Shaping a minibinder against a putative quinol monooxygenase

A phenylalanine projects from a beta strand of the target, a putative quinol monooxygenase from Solimonas, offering its flat ring to a partner. Around it lie other nonpolar side chains, bordered by charged loops. A 77-residue minibinder covers this site with its second and third helices.

Target sequence: MSLTHLAFVLAKPDCTGPLAARIAELAVEAAGEPGCIEFTIHQSSDDPALWFLYSSWQSAEALAEHLEHGSGRHFAEASGGLLEESMDVHSFIRRRPLRADTLAIAA

Starting binder: LLEALGLIDESMVEGITEEERLIFGVAMETAAKILERQLEKRAAGRTEEEKKEDEEDQVRVFMRMAEDFVEDLRSKN

Predicted complex (target, then binder):
Amino acid sequence: MSLTHLAFVLAKPDCTGPLAARIAELAVEAAGEPGCIEFTIHQSSDDPALWFLYSSWQSAEALAEHLEHGSGRHFAEASGGLLEESMDVHSFIRRRPLRADTLAIAA
Amino acid sequence: LLEALGLIDESMVEGITEEERLIFGVAMETAAKILERQLEKRAAGRTEEEKKEDEEDQVRVFMRMAEDFVEDLRSKN
Repeated sequence: MSLTHLAFVLAKPDCTGPLAARIAELAVEAAGEPGCIEFTIHQSSDDPALWFLYSSWQSAEALAEHLEHGSGRHFAEASGGLLEESMDVHSFIRRRPLRADTLAIAA
Repeated sequence: LLEALGLIDESMVEGITEEERLIFGVAMETAAKILERQLEKRAAGRTEEEKKEDEEDQVRVFMRMAEDFVEDLRSKN
């Protein structure tokens, strides 16, 4: 079961440069980690302090390894003093599509 | 900013998967909450007209982020 991970990151006003550097390092390192399907970073064009990090992982174990021992942990340690507020994070289990928005009817 | 979620219609999310649509919805709700908290921080000492301008600015931030994210998701399909 693959997972999708979302993280919203908001820099302190005087930390947009250092945060951008840490996010760029994170994206490069994460892309080389086992089980990373993709890792994409988005910076708001209207508010350069606001970032949205989108990633996909082959398994819950791969995502957990990233967060606990890999570049995700390194980023959390390096960015702790750079954020205006705590990161907003979400994880999603990618499920095989069911037919329509209702429960699948046994074929 | 919750009203801005209603500005996102089904034509905007065409071309992305059902799973991506769920992810997009959570992402935009999260963005709306962040921007609302920033509005609340700025509200102290501001006139009603300044508060209205701040809200309009944040709606623009929200809508452009939505458009950018959908375009990125579409490029992956």

All structures and outcomes here are computed predictions, untested by experiment. Each trial modifies the baseline, meaning the best design so far.

The first trial is Glu19Asp + Ile34Leu + Met65Trp. On helix 2, Glu19 forms a salt bridge with target Arg94 and Ile34 touches target Phe8 and Leu50; on helix 3, Met65 also meets that leucine. The predicted verdict is strongly detrimental. No reliable binding arrangement emerges, and the loss cannot be assigned to any one substitution.

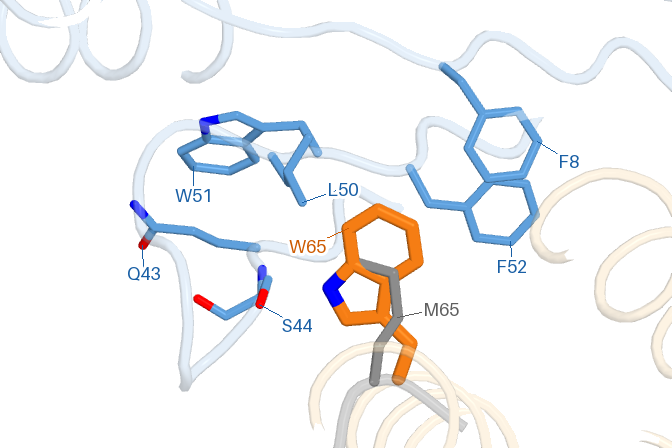
Met65Trp near target Phe8, Leu50 and Phe52, with the old side chain gray, the new one orange and target residues blue. Only one of the repeated predictions is pictured each time, with dashes for its possible hydrogen bonds; some don't hold up in repeat predictions, and the text doesn't count them.

Lys76Leu replaces a helix 3 lysine lying against target Glu38. With it, the modelled association deteriorates. The complex is too uncertain to inspect, though losing a positive charge beside a carboxylate is a plausible cost.

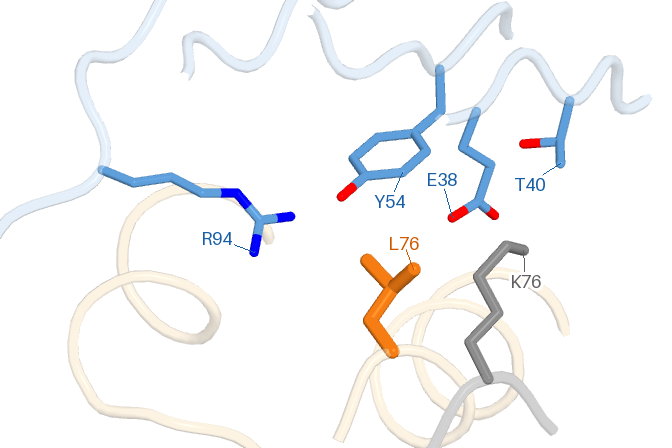
Lys76Leu beside target Glu38, Thr40 and Tyr54.

Lys41Met changes the helix 2 residue that forms a salt bridge with target Glu84. Predicted affinity falls. The binder's placement is unclear, but methionine, although similar in length, cannot form an ion pair, which may explain the loss.

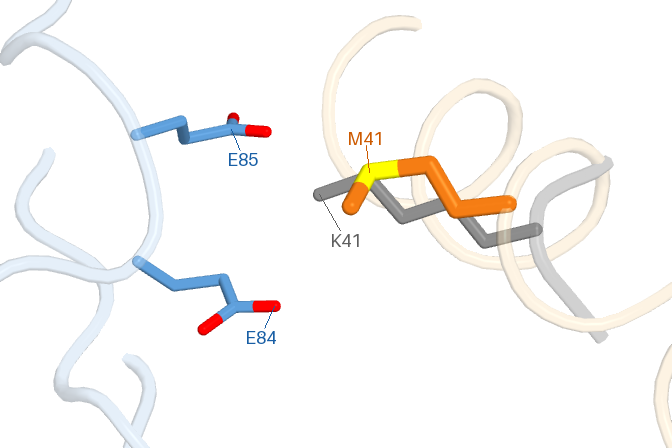
Lys41Met beside target Glu84 and Glu85.

Glu18Met + Val26Leu + Leu35Trp alters helix 2, where Glu18 has no lasting partner, Val26 rests on target His90 and Phe92, and Leu35 grazes target Leu50. Following these substitutions, the binder is expected to bind much more weakly. Crowding is possible, but there is no dependable structure to show it.

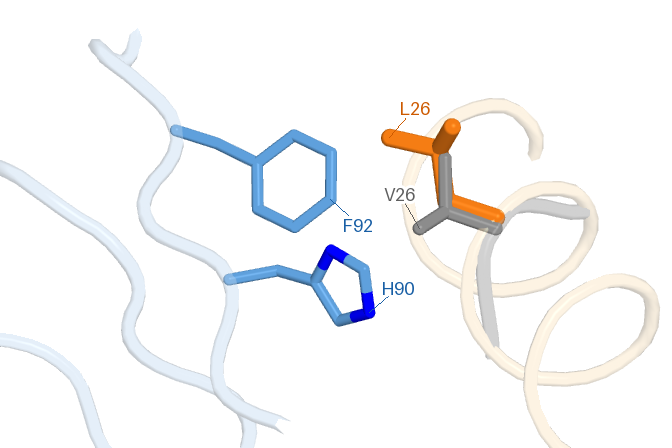
Val26Leu near target His90 and Phe92, with the variant overlaid on the earlier design's pose.

In Ala27Gly + Gln38Met + Phe69Leu, the original alanine touches target Phe8 and Phe52, the glutamine meets target Leu10 and hydrogen-bonds to Glu85, and the phenylalanine contacts target Phe52 and Tyr54. Computed binding deteriorates sharply. No trustworthy complex results, and the three effects cannot be separated here.

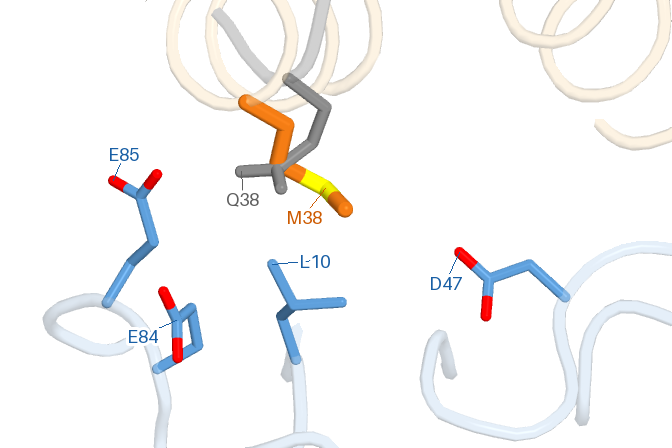
Gln38Met near target Leu10, Glu84 and Glu85.

Ile23Trp enlarges a helix 2 side chain nestled among target Thr4, Leu6 and Phe92. The substitution is predicted to be detrimental. Its new contacts are uncertain; the indole ring may be too bulky for this spot.

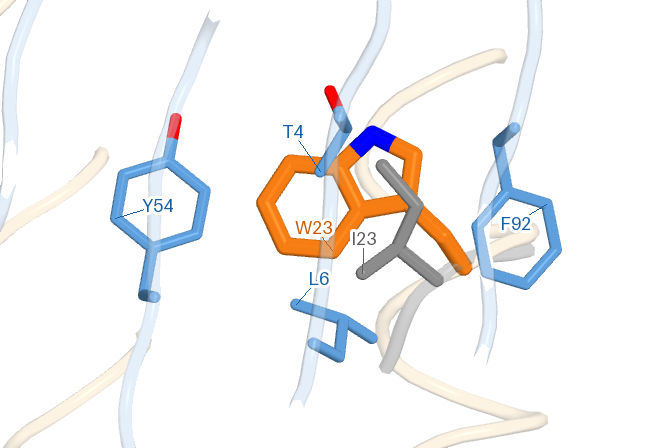
Ile23Trp among target Thr4, Leu6 and Phe92.

Next is Lys41Arg + Arg64Gly + Asp72His. Lys41 pairs with target Glu84, while on helix 3 Arg64 pairs with target Asp46 and Asp72 hydrogen-bonds to target His42. With these substitutions, the modelled association improves greatly, and the variant becomes the baseline.

Arg41 now bridges to both target Glu84 and Glu85, as its broad guanidinium group allows. His72 lies against target Thr40, His42 and Tyr54 and hydrogen-bonds to target Glu38, whose charge may have repelled the old aspartate. Gly64 gives up its salt bridge. The gains at 41 and 72 plausibly outweigh that loss, although no substitution is tested alone.

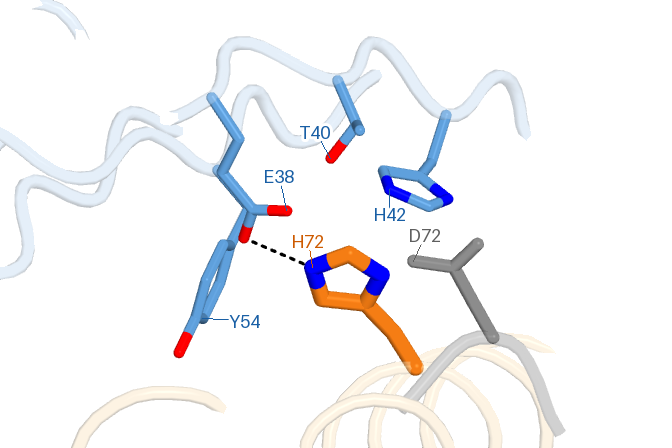
Asp72His among target Glu38, Thr40, His42 and Tyr54.

Glu36Asp shortens a helix 2 side chain with no persistent target contact. Predicted affinity holds steady, and the baseline is kept. Asp36 retains the charge and also finds no partner, which probably explains the indifference.

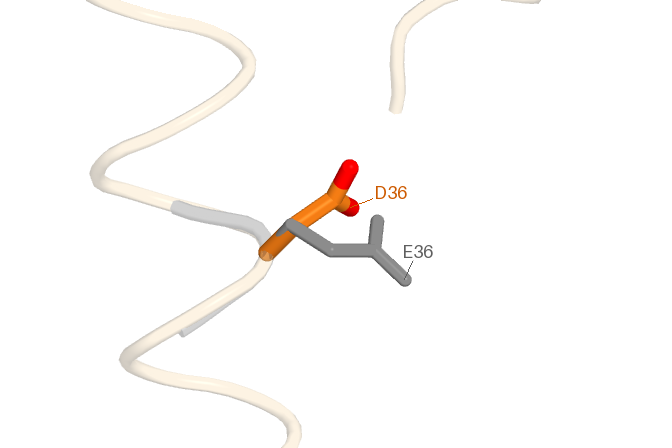
Glu36Asp, with no target residue close enough to draw.

Ala31Leu enlarges a helix 2 residue facing target Phe8. Following this substitution, the binder is predicted to bind more strongly, and Leu31 joins the baseline. It still meets the ring, while binder Met65 trades that contact for target Ser44 and Trp51. Fuller nonpolar packing is the likely benefit, even though binder His72 loses its hydrogen bond.

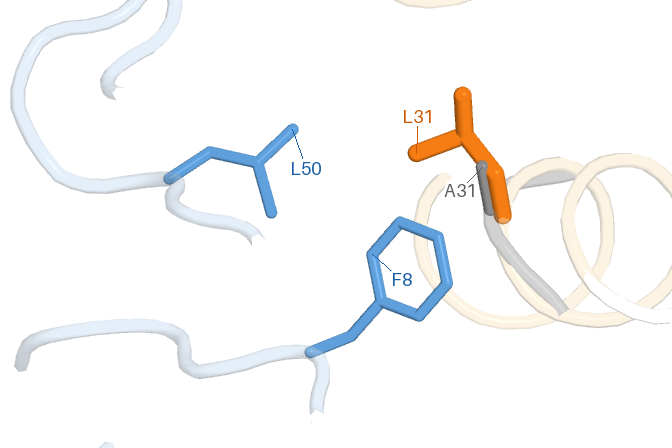
Ala31Leu beside target Phe8 and Leu50.

Val26Met lengthens the side chain resting on target His90 and Phe92. Computed binding deteriorates greatly. Met26 keeps only the phenylalanine contact, suggesting that compact, branched valine fits against both rings better than a flexible chain does.

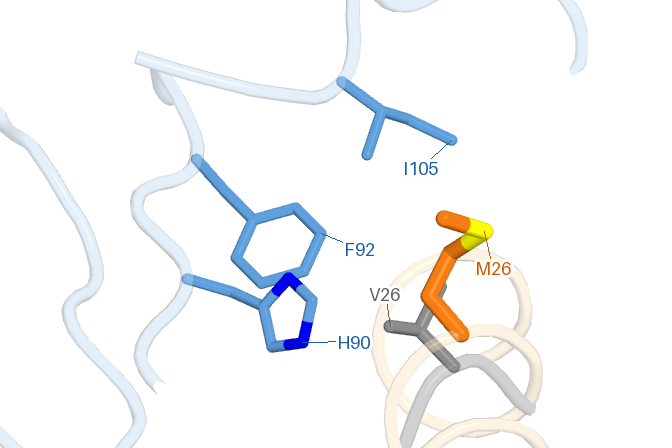
Val26Met near target His90 and Phe92.

In Ile34Val + Met65Leu + Leu73Trp, Ile34 starts against target Phe8 and Asp88, Met65 against target Ser44, Leu50, Trp51 and Phe52, and Leu73 against target Tyr54. The predicted effect is strongly detrimental. Val34 only brushes the surface and Leu65 loses the aromatic neighbours, although Trp73 gains a hydrogen bond to the tyrosine. Lost reach at 34 and 65 may outweigh that bond.

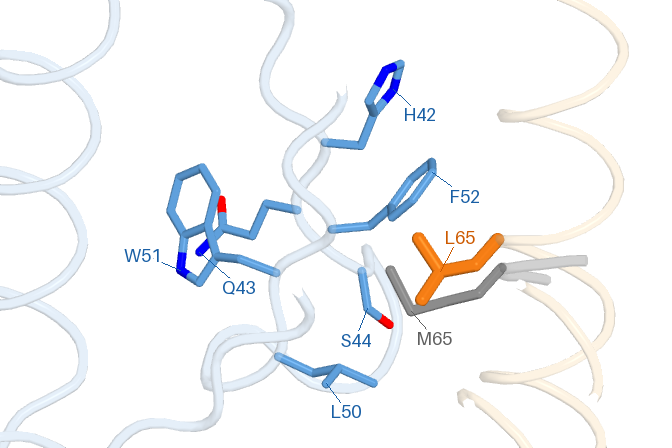
Met65Leu near target Ser44, Leu50, Trp51 and Phe52.

Val61Tyr changes a helix 3 residue touching the target loop at Asp46 and Asp47. With it, the modelled association worsens sharply. The binder cannot be placed reliably; perhaps a rigid ring finds no room against the loop.

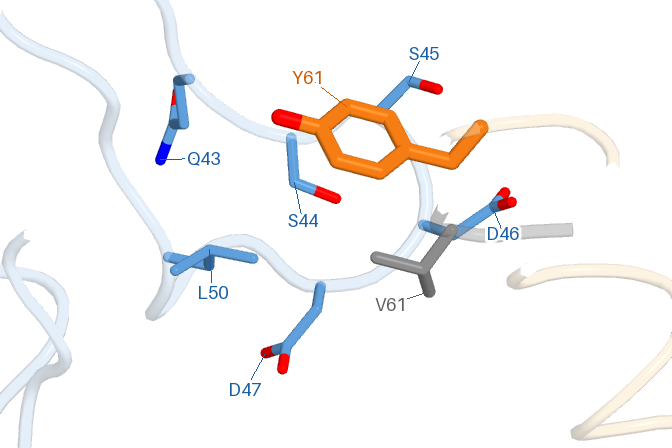
Val61Tyr near target Ser44, Asp46 and Asp47.

Ala27Gly + Lys33Arg + Phe69Leu modifies both contacting helices. Ala27 touches target Phe8, Lys33 has no regular partner, and Phe69 meets target Leu6, Phe52 and Tyr54. Predicted affinity rises, and all three substitutions enter the baseline.

Gly27 only skims the target, Arg33 stays free, and Leu69 keeps target Phe52 and Tyr54. Binder Leu22 and Asp68 gain contacts with target Phe92 and Phe52, respectively, so smaller side chains may let the helices settle differently. Ala27Gly and Phe69Leu also appeared in the unfavorable fifth trial, but both their companion and the baseline differed.

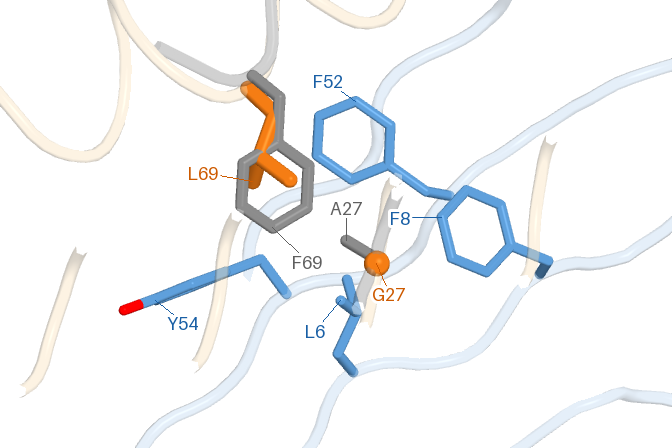
Phe69Leu and Ala27Gly near target Leu6, Phe8, Phe52 and Tyr54.

Leu31Tyr puts a ring where leucine touches target Phe8 and Leu50. Following this substitution, the binder is expected to bind far more weakly. Tyr31 keeps both partners and adds target Phe52, but binder Met65 loses target Trp51 and binder Leu69 loses target Tyr54. The position seems to reward growth from alanine to leucine, whereas tyrosine disturbs its neighbours.

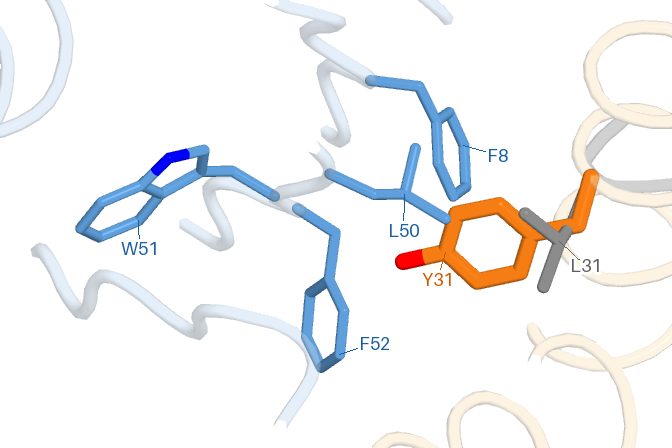
Leu31Tyr among target Phe8, Leu50 and Phe52.

Ile23Tyr replaces the isoleucine now lying on target Thr4 and Phe92. Computed binding deteriorates greatly. Tyr23 retains both, so its own contacts do not explain the drop, though binder Arg37 loses its salt bridge to target Asp88. Together with Ile23Trp, this suggests that large rings fit poorly here.

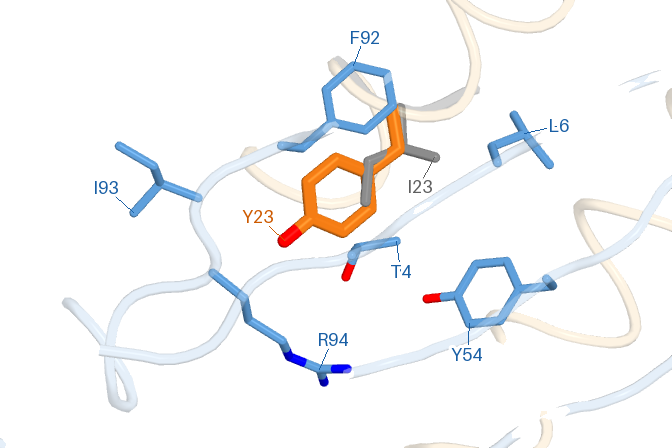
Ile23Tyr near target Thr4, Leu6 and Phe92.

Glu19Asp + Leu22His + Ile23Arg changes one stretch of helix 2. Glu19 touches target Arg94 and hydrogen-bonds to the backbone of target Arg95; Leu22 and Ile23 both cover target Phe92. The predicted verdict is strongly detrimental. Asp19 scarcely reaches the target, His22 disengages, and Arg23 leaves the phenylalanine while hydrogen-bonding to target Thr4 and Tyr54. Those bonds probably cannot repay the lost packing and backbone bond.

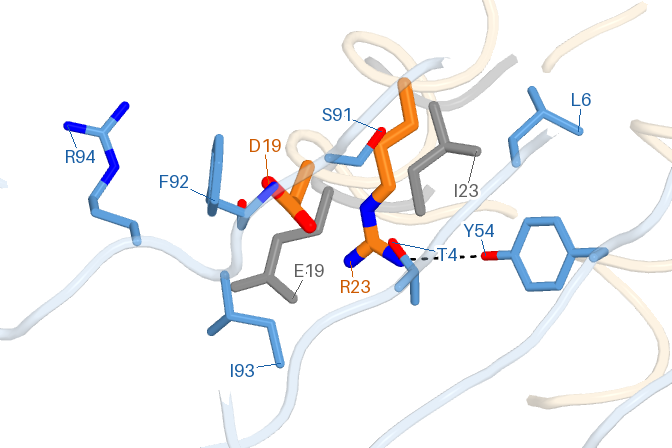
Ile23Arg and Glu19Asp near target Thr4, Tyr54, Phe92 and Arg94.

In Thr30Leu + Val61Lys + Lys76Leu, Thr30 initially touches target Phe8 and Asp88 and hydrogen-bonds to target His90. Val61 meets target Asp46 and Asp47, and Lys76 pairs with target Glu38 while touching Tyr54. With these substitutions, the modelled association deteriorates. Lys61 gains a salt bridge to target Asp47, but Leu76 loses its ion pair, and Leu30 lies along target Met87 to Val89 without the hydrogen bond. The lost polar interactions may dominate, consistent with Lys76Leu alone.

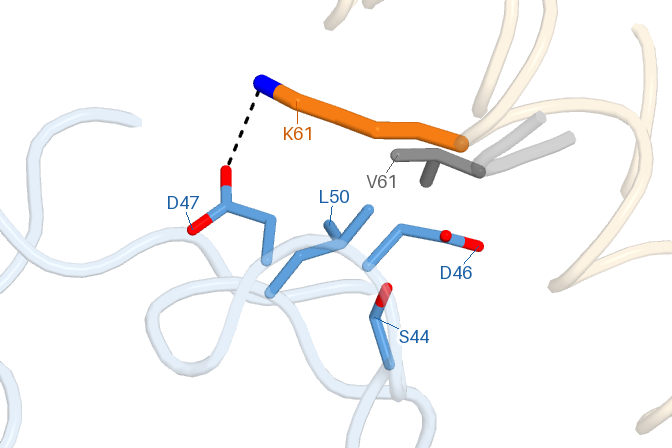
Val61Lys beside target Asp46, Asp47 and Leu50.

Leu22Lys + Arg37Ile + Met65Glu alters charge at each position. Leu22 covers target Phe92, Arg37 bridges to target Glu85 and Asp88, and Met65 reaches target Ser44 and Leu50 through Phe52. Predicted affinity falls steeply. The binder shifts, Lys22 loses contact and Ile37 forfeits the salt bridges. Glu65 hydrogen-bonds to target Ser44 but places a charge against nonpolar target Leu50. Any of these could contribute.

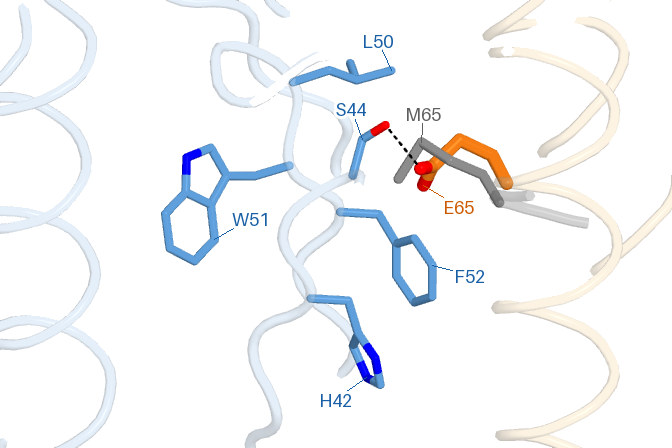
Met65Glu near target Ser44, Leu50 and Phe52.

Gln38Met alone changes the helix 2 residue touching target Leu10. Following it, the binder is predicted to bind much more weakly. Met38 keeps that contact, so the local packing offers no explanation. Farther away, binder Glu19 loses its backbone hydrogen bond and binder Val26 and Thr30 move toward target Val89, hinting that the helix slips. This substitution may therefore also have hurt the fifth trial.

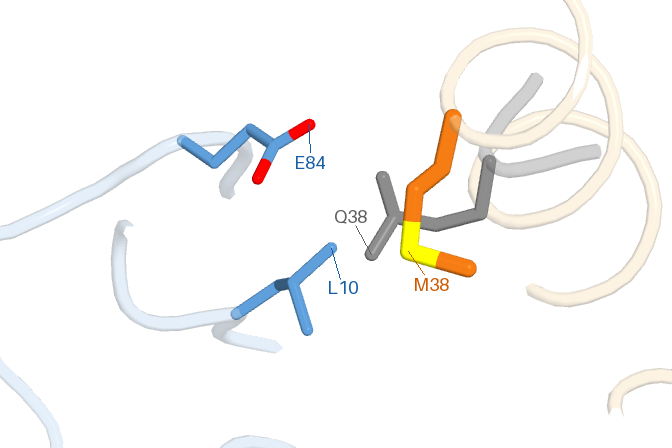
Gln38Met beside target Leu10 and Glu84.

The best design overall carries Ala27Gly + Ala31Leu + Lys33Arg + Lys41Arg + Arg64Gly + Phe69Leu + Asp72His. It is predicted to bind far better than the start, with a confidently modelled interface.

Final binder: LLEALGLIDESMVEGITEEERLIFGVGMETLARILERQLERRAAGRTEEEKKEDEEDQVRVFMGMAEDLVEHLRSKN

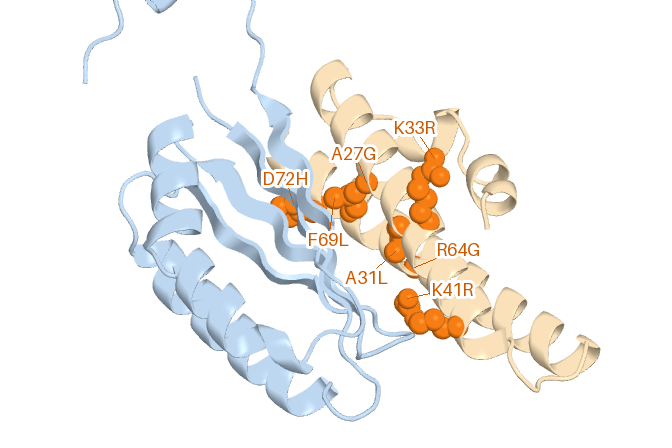
The final complex, with the target pale blue, the binder pale orange and side chains that differ from the start as orange spheres.

The predictions favor a nonpolar centre with carefully sized side chains. On helix 2, Leu22, Ile23 and Val26 cover target Phe92, while Leu31 and Ile34 cover target Phe8; leucine at 31 is the only gain isolated by a single substitution. On helix 3, long, flexible Met65 reaches target Leu50 through Phe52, and Leu69 and His72 meet target Tyr54. These last two, like Gly27 and Arg41, are supported only in combination.

Around that centre, the predictions favor complementary polar groups: arginines at 37 and 41 facing target Glu84, Glu85 and Asp88, lysine at 76 facing target Glu38, threonine at 30 bonding to target His90, and glutamate at 19 reaching the backbone of target Arg95. They also favor keeping glutamine at 38. They disfavor large rings at binder positions 23, 31 and 61, longer chains at 26, new charges in the nonpolar centre, and nonpolar replacements for the positive residues at its edge.